# Mutating a nanobody against a DUF192 protein

The target is a DUF192 domain-containing protein from Clostridia, possibly a single domain of it.

Target sequence: MKVTNLANGKTVAEKVSVAKSFLKRAKGLLFSPPLKENRGLWIEPCNAVHTFFMSYDIDVIFLSENCEVLHIIESMKPWKISKIVPESKAVLELPAGTAKRIPINIGDRFRLLSEDEQTN

Starting nanobody, numbered sequentially rather than by an antibody scheme: QVQLQESGGGLVQAGGSLRLSCAASGRTSSLHMVGWFRQAPGKEREFVATVIGEPDTIVYADFVKGRFTLSRDNAKNMVYLQMNSLKPEDTAVYYCGAAVGGRSFATTEIYAYWGQGTQVTVSS

Folding the sequences together gives this model.
């Protein structure tokens, strides 16, 4: 899944893994791979995250039901717990520094694109 | 399979205290989080507190504001919620939930196992 920022037309991540099923949500904690450049993890439903068992920083983007950015944690350290963002329906986790580089700001809206749309 | 059983609910006057207990049985070694949610009539189940991982890390909802204390006794497979300075708005059915993993902690969907609930009623 590709994610773009509609505020500036820039790509947020080229290949985002989606954790919507109970099984994917349950497994992610124990064997979460390092986030690589141009990749991300979309967690839904989600309004708070923790970074237990991680060994690297991530950017954490809290999104409304309409994919509007509600809150941003830049460079969230391992072994931390986020605040609860009550209106958040999904979280996009990105490599640390992504939110500054794109950029991503509160109030921006994201567009999600299938892999078929990305290739042609 | 994991089974959860809540106890300790009841009727108490405003300003009073209750201690809720959650007994876990079955395949409890797979549990990563055990926590409490509550549901008032006509409302959705809302997050109260949870304990995550090893060593125990405890997270509270903002409305708790130091009034509740969560603790875990791993030897007995018990999780306790000590509720002090109770208010009428704390009246709800309190549910114990448990999760085997995940990156979220404050939404019901991550919790695979639930107890039947225990009623807490706080009179003014």
């Amino acid at each position: 899944m590709k994610v773009t920022n509609l505020a500036n037309g820039k790509t947020v991540a080229e290949k985002v893994s989606v954790a919507k099923s109970f099984l994917k949500r349950a497994k992610g904690l124990l064997f979460s791979p390092p986030l690589k450049e141009n990749r991300g993890l979309w967690i839904e439903p989600c309004n708070a995250v923790h970074t237990f068992f991680m060994s690297y920083d991530i950017d954490v983007i809290f999104l409304s039901e309409n994919c509007e950015v509600l809150h941003i944690i830049e460079s969230m350290k391992p072994w931390k717990i986020s605040k609860i963002v009550p209106e958040s329906k999904a979280v996009l986790e990105l490599p640390a520094g992504t939110a500054k580089r794109i950029p991503i700001n509160i109030g921006d809206r994201f567009r999600l694109l299938s892999e078929d749309e990305q290739t042609n | 399979q994991v089974q959860l059983q809540e106890s300790g609910g009841g009727l108490v006057q405003a300003g009073g205290s209750l201690r809720l207990s959650c007994a876990a049985s079955g395949r409890t070694s797979s549990l990563h989080m055990v926590g409490w949610f509550r549901q008032a009539p006509g409302k959705e189940r809302e997050f109260v507190a949870t304990v995550i991982g090893e060593p125990d890390t405890i997270v509270y909802a903002d409305f708790v504001k130091g009034r509740f204390t969560l603790s875990r006794d791993n030897a007995k497979n018990m999780v306790y919620l000590q509720m002090n300075s109770l208010k009428p708005e704390d009246t709800a059915v309190y549910y114990c939930g448990a999760a085997v993993g995940g990156r979220s902690f404050a939404t019901t969907e991550i919790y695979a196992y639930w107890g039947q609930g225990t009623q807490v009623t706080v009179s003014s």

Every structure and change in binding here is a prediction, not a measurement.

## 1. Which way does T107Q move predicted binding?

Downward, so the starting design remains the reference. In the binder's CDR3, T107 rests against target C46. Glutamine keeps that contact, reaches P45 and hydrogen-bonds to N47. These added contacts don't explain the decline.

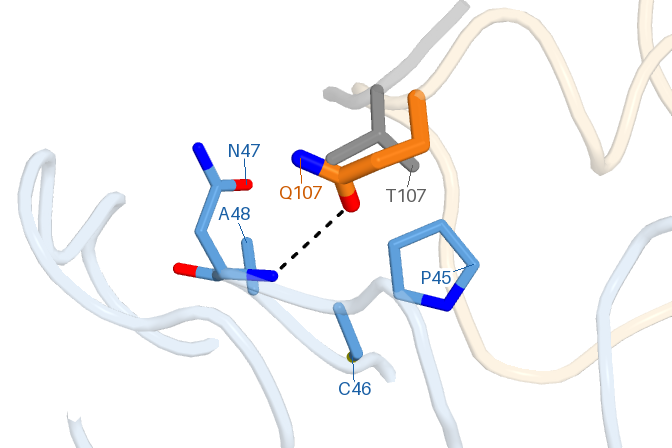
T107Q near P45, C46 and N47, with the old side chain gray, the new one orange and target residues blue. Here and below, any dashes link polar atoms that lie close in one sampled model; a bond that most other predictions lack is treated as absent in the text.

## 2. What is the predicted outcome of R103W with E109G?

A large reduction. In CDR3, R103 lies against target L29, I43 and M54, hydrogen-bonds to the H50 backbone and forms a salt bridge with E93. Binder E109 touches target P45. The mutant has no reliable placement on the target. Losing arginine's charge is a plausible cause, but the glycine could also loosen the loop.

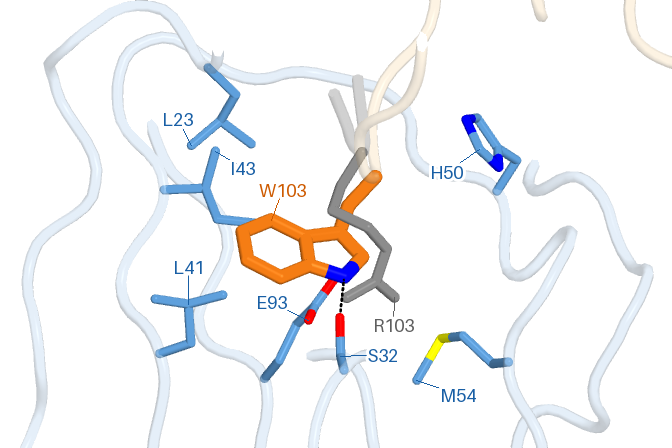
R103W with target I43, H50, M54 and E93.

## 3. Is F105S expected to improve binding?

No, it is a major regression. The ring of CDR3's F105 sits on a hydrophobic patch made of target A48, V49, I81 and I84. With serine, the complex cannot be modelled with confidence, probably because a small polar side chain leaves that patch uncovered.

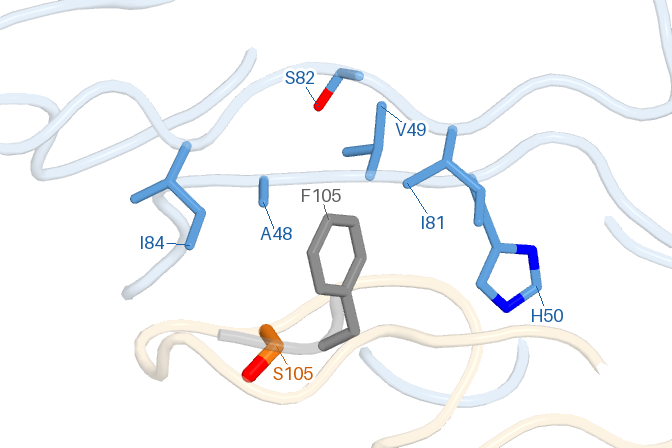
F105S with target A48, V49, I81 and I84.

## 4. What does I52Y do to computed binding?

Decline, and a steep one. I52, in CDR2, nestles against target H50 and F52. The mutant finds no convincing binding mode, which suggests that this spot cannot accommodate a long, rigid ring.

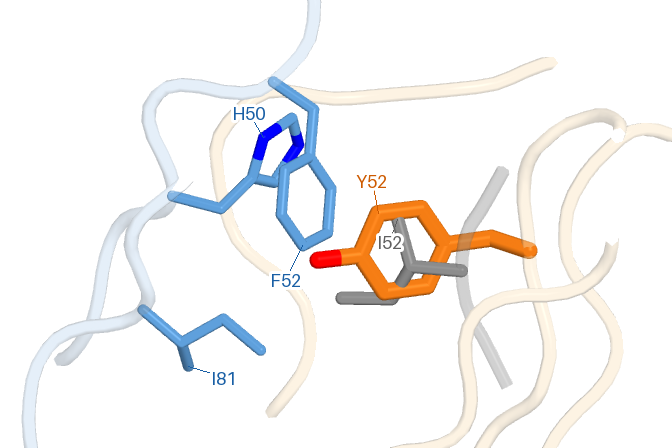
I52Y with target H50, F52 and I81.

## 5. Where do H32F and S104I take predicted binding?

Sharply downward. CDR1's H32 touches target L29 and F53, while CDR3's S104 meets C46 and hydrogen-bonds to the A48 backbone. Both mutations trade a polar group for hydrocarbon, and isoleucine cannot make serine's side-chain bond. With no trustworthy model of the complex, neither can be singled out.

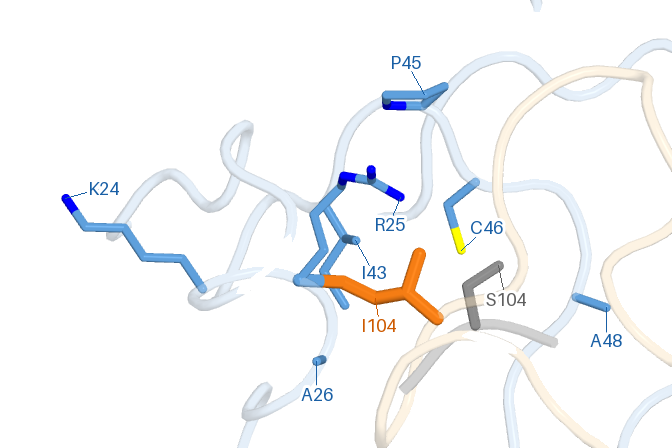
S104I with target R25, I43, C46 and A48.

## 6. What comes of I110D with A112L in the model?

An improvement, and this mutant becomes the reference. In CDR3, I110 merely leans on target R25, whereas aspartate forms a salt bridge with it. Position 112 still touches target F22, now with a larger hydrophobic side chain. Binder T107 loses its contact with target C46. Both mutations suit their partners chemically, and either could account for the gain.

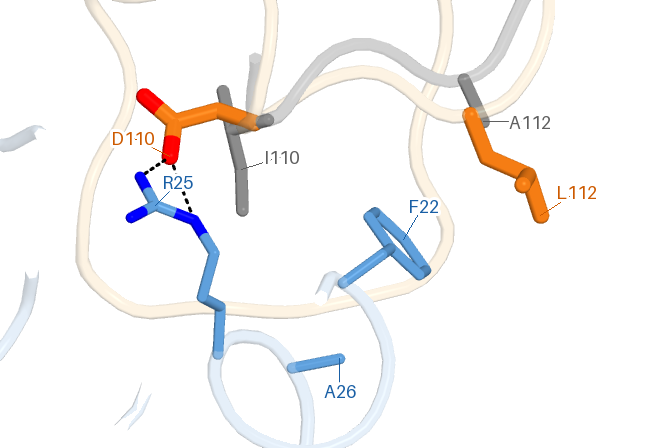
I110D and A112L with target F22, R25 and A26.

## 7. Do R103L and L112I improve predicted binding?

No, they are a regression. Leucine at binder position 103 keeps the backbone pairing with target H50 and lies along G28, L29 and L30. It gives up the E93 salt bridge, a further hydrogen bond to H50 and the M54 contact. I112 still touches target F22, so the loss of arginine looks the likelier cause.

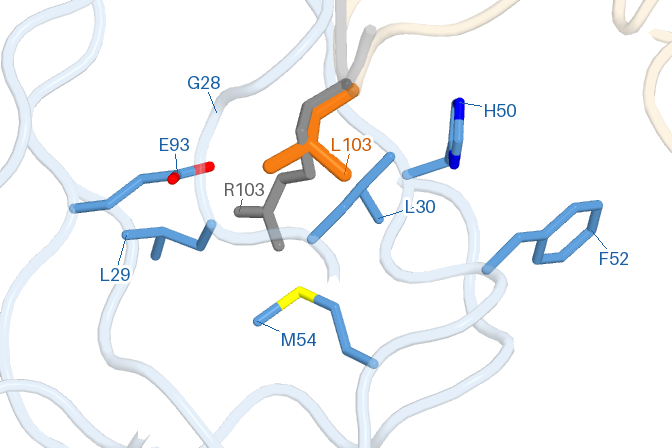
R103L with target L29, L30, H50, M54 and E93.

## 8. What verdict sums up the predicted effect of A106Y?

Decline, by a wide margin. CDR3's A106 sits against target I84, and the tyrosine mutant has no dependable docked structure. A space that suits a methyl group may be too tight for a ring.

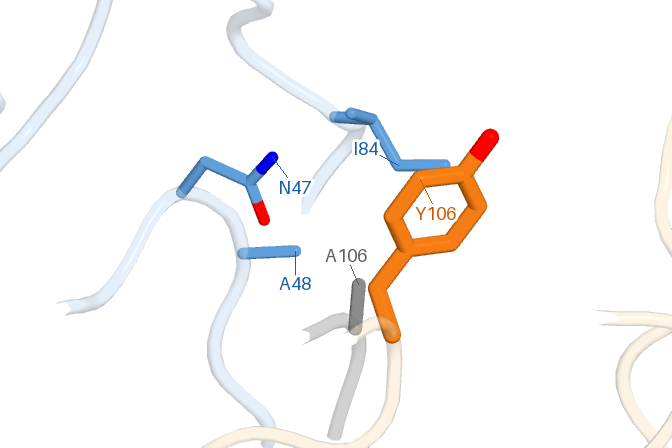
A106Y with target N47, A48 and I84.

## 9. In which direction do G101V and F105Y shift modelled binding?

Downward. In CDR3, G101 only grazes target A26, and valine adds just a faint touch of L30. Y105 keeps phenylalanine's contacts with target A48, V49 and I81, reaches I84 and hydrogen-bonds to the S82 backbone. The contacts don't account for the result. Burying a hydroxyl or losing glycine's flexibility might.

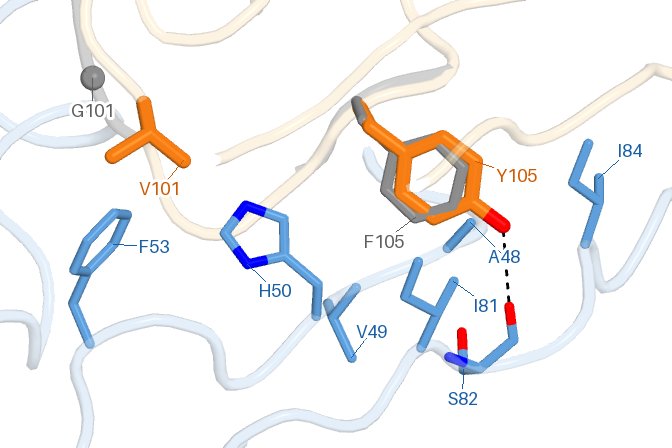
F105Y and G101V with target A48, V49, I81, S82 and I84.

## 10. What is the computed outcome of G101T with R103W?

A large reduction. Like glycine, the binder's T101 hardly reaches target A26. W103 keeps the backbone pairing with target H50 and rests against that residue, but the E93 salt bridge and the L30 and M54 contacts disappear. This again points to arginine, though the threonine may contribute.

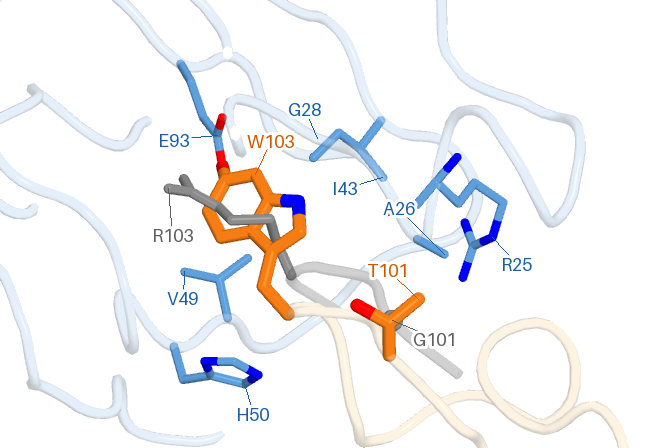
R103W and G101T with target A26, H50 and E93.

## 11. Are V59I and S104Y predicted to improve binding?

Yes, and both join the reference. In the preceding reference, binder S104 touches only target C46. Tyrosine spreads across R25, I43, C46, V49 and E93, and hydrogen-bonds to E93. In CDR2, I59 keeps valine's contact with target I81, while T57 loses its own. The tyrosine is the more obvious source of the gain, but the pair leaves that unproven.

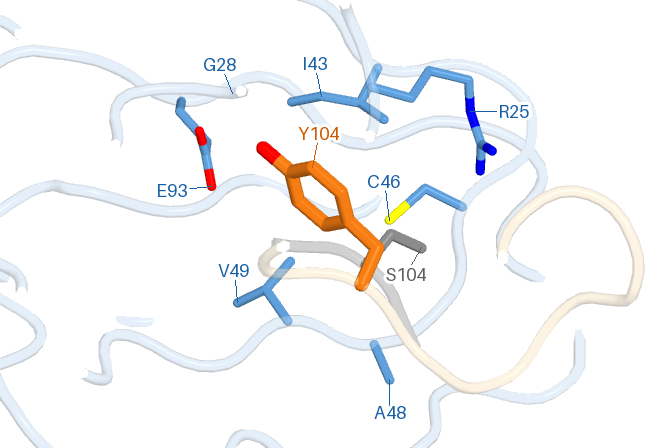
S104Y with target R25, I43, C46, V49 and E93.

## 12. What change in binding is predicted for T57I?

None, so the reference keeps T57. Threonine and isoleucine both touch target F52 from this CDR2 position, and binder F105 loses its contact with target I84. Extra hydrophobicity here seems to buy little.

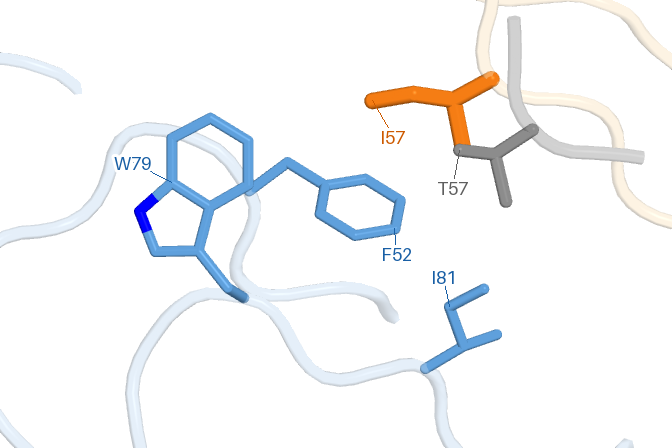
T57I with target F52, W79 and I81.

## 13. Which way does predicted binding go with I52M and F105L?

Downward. The binder's M52 keeps isoleucine's contact with target F52 and adds H50. L105 holds on to target A48 and H50 but loses V49, I81 and I84. Leucine probably covers too little of the patch, although methionine may share the blame.

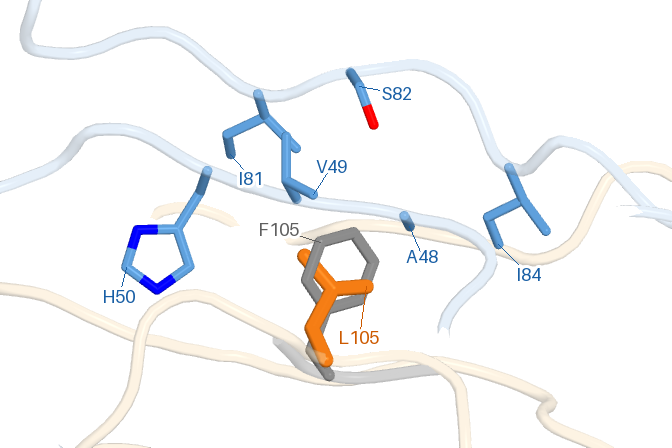
F105L with target A48, V49, H50, I81 and I84.

## 14. What outcome is predicted for P55V?

An improvement, and the reference takes on V55. Proline at this CDR2 position has no consistent contact with the target, while valine settles against F52, F53 and W79. The binder's CDR3 also gains contacts: V100 with target F22, T107 with P45 and E109 with R25. Valine likely suits the aromatic cluster, and removing proline may let CDR2 adjust.

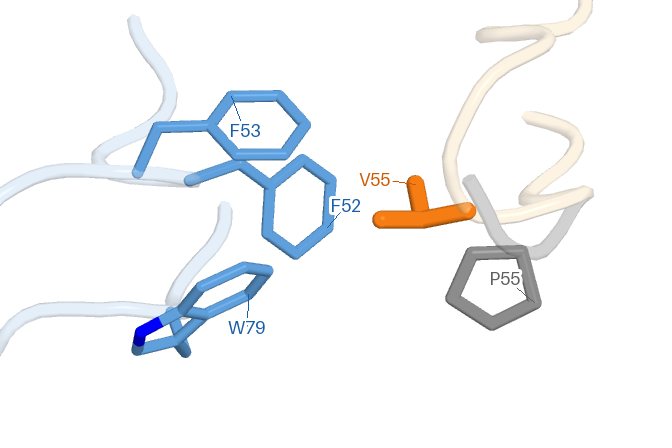
P55V with target F52, F53 and W79.

## 15. Do A99V and R103I make a better binder in the model?

No, they are a severe regression. CDR3's A99 touches target F22, and R103 engages L30, H50, M54 and E93. The mutant cannot be placed with any certainty. Isoleucine has no charge to offer E93, and valine might crowd F22, but their effects can't be separated.

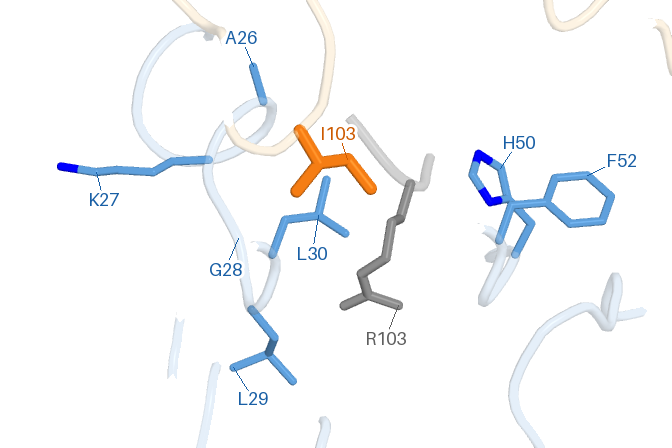
R103I, laid onto the reference's pose, with target L29, L30 and H50.

## 16. Which word describes computed binding after Y104N?

Decline, and a large one. Asparagine touches target C46 and hydrogen-bonds to the P45 backbone, but loses tyrosine's contacts with R25, I43, V49 and E93. Binder A99, R103 and T107 also lose interactions, though E109 gains a hydrogen bond to target R25. This lone mutation supports the idea that tyrosine's size and reach matter.

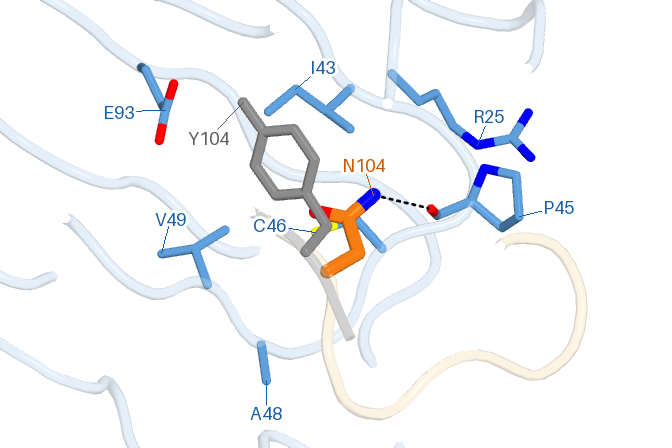
Y104N with target R25, I43, P45, C46, V49 and E93.

## 17. In which direction does Y111K send predicted binding?

Far downward. CDR3's Y111 only brushes target F22, yet the lysine mutant yields no credible complex. So faint a contact doesn't explain this. The tyrosine may support the loop's shape, or lysine's charge may be unwelcome near target R25.

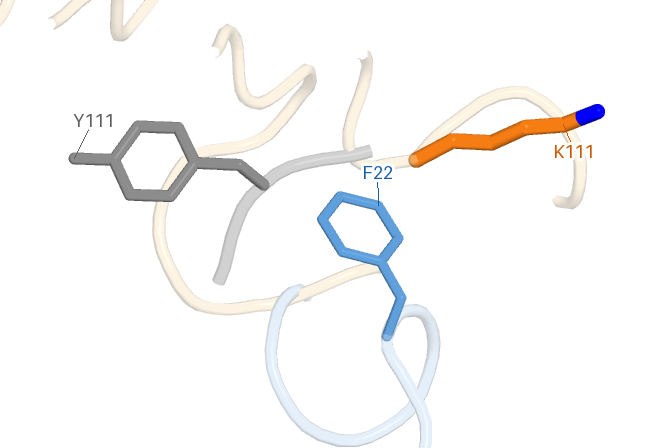
Y111K, laid onto the reference's pose, with target F22.

## What this target wants

The best design is mutant 14, carrying P55V, V59I, S104Y, I110D and A112L. It has a confidently modelled interface and is predicted to bind far better than the starting nanobody.

Its sequence: QVQLQESGGGLVQAGGSLRLSCAASGRTSSLHMVGWFRQAPGKEREFVATVIGEVDTIIYADFVKGRFTLSRDNAKNMVYLQMNSLKPEDTAVYYCGAAVGGRYFATTEDYLYWGQGTQVTVSS

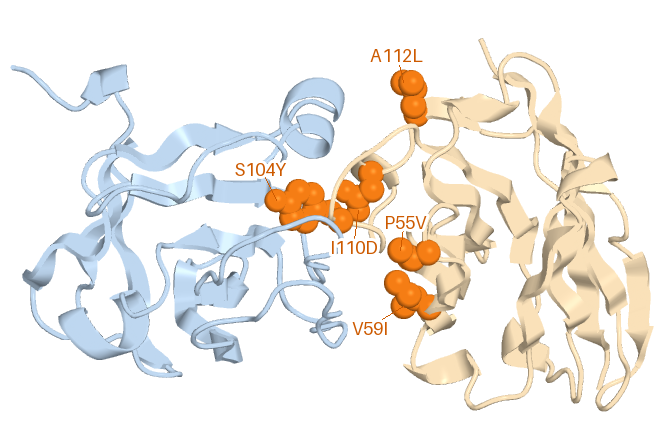
The whole final complex, with the target pale blue, the binder pale orange and side chains that differ from the start as orange spheres.

The predictions favor an interface built around the binder's CDR3. G102 and R103 hydrogen-bond through their backbones to target A26 and H50, and R103 pairs its charge with E93. Every mutant lacking that arginine fares worse, though each carries a second mutation. Binder position 104 favors tyrosine, whose ring spans target I43, C46 and V49 and whose hydroxyl can reach E93. Position 105 favors phenylalanine over the target's A48, V49, I81 and I84 patch.

Around that core, the models favor an acidic residue at binder position 110 for target R25 and leucine at 112 for F22, a pair tested only together. In CDR2 they favor aliphatic side chains: I52 against target H50 and F52, V55 against F52, F53 and W79, and, less certainly, I59 against I81.

The predictions argue against tyrosine at binder positions 52 and 106, smaller side chains at 104 and 105, uncharged replacements for R103 and lysine at 111. Extra hydrogen bonds alone are no guarantee, as the mutants with Q107 and Y105 both gain them and are still predicted to bind less well.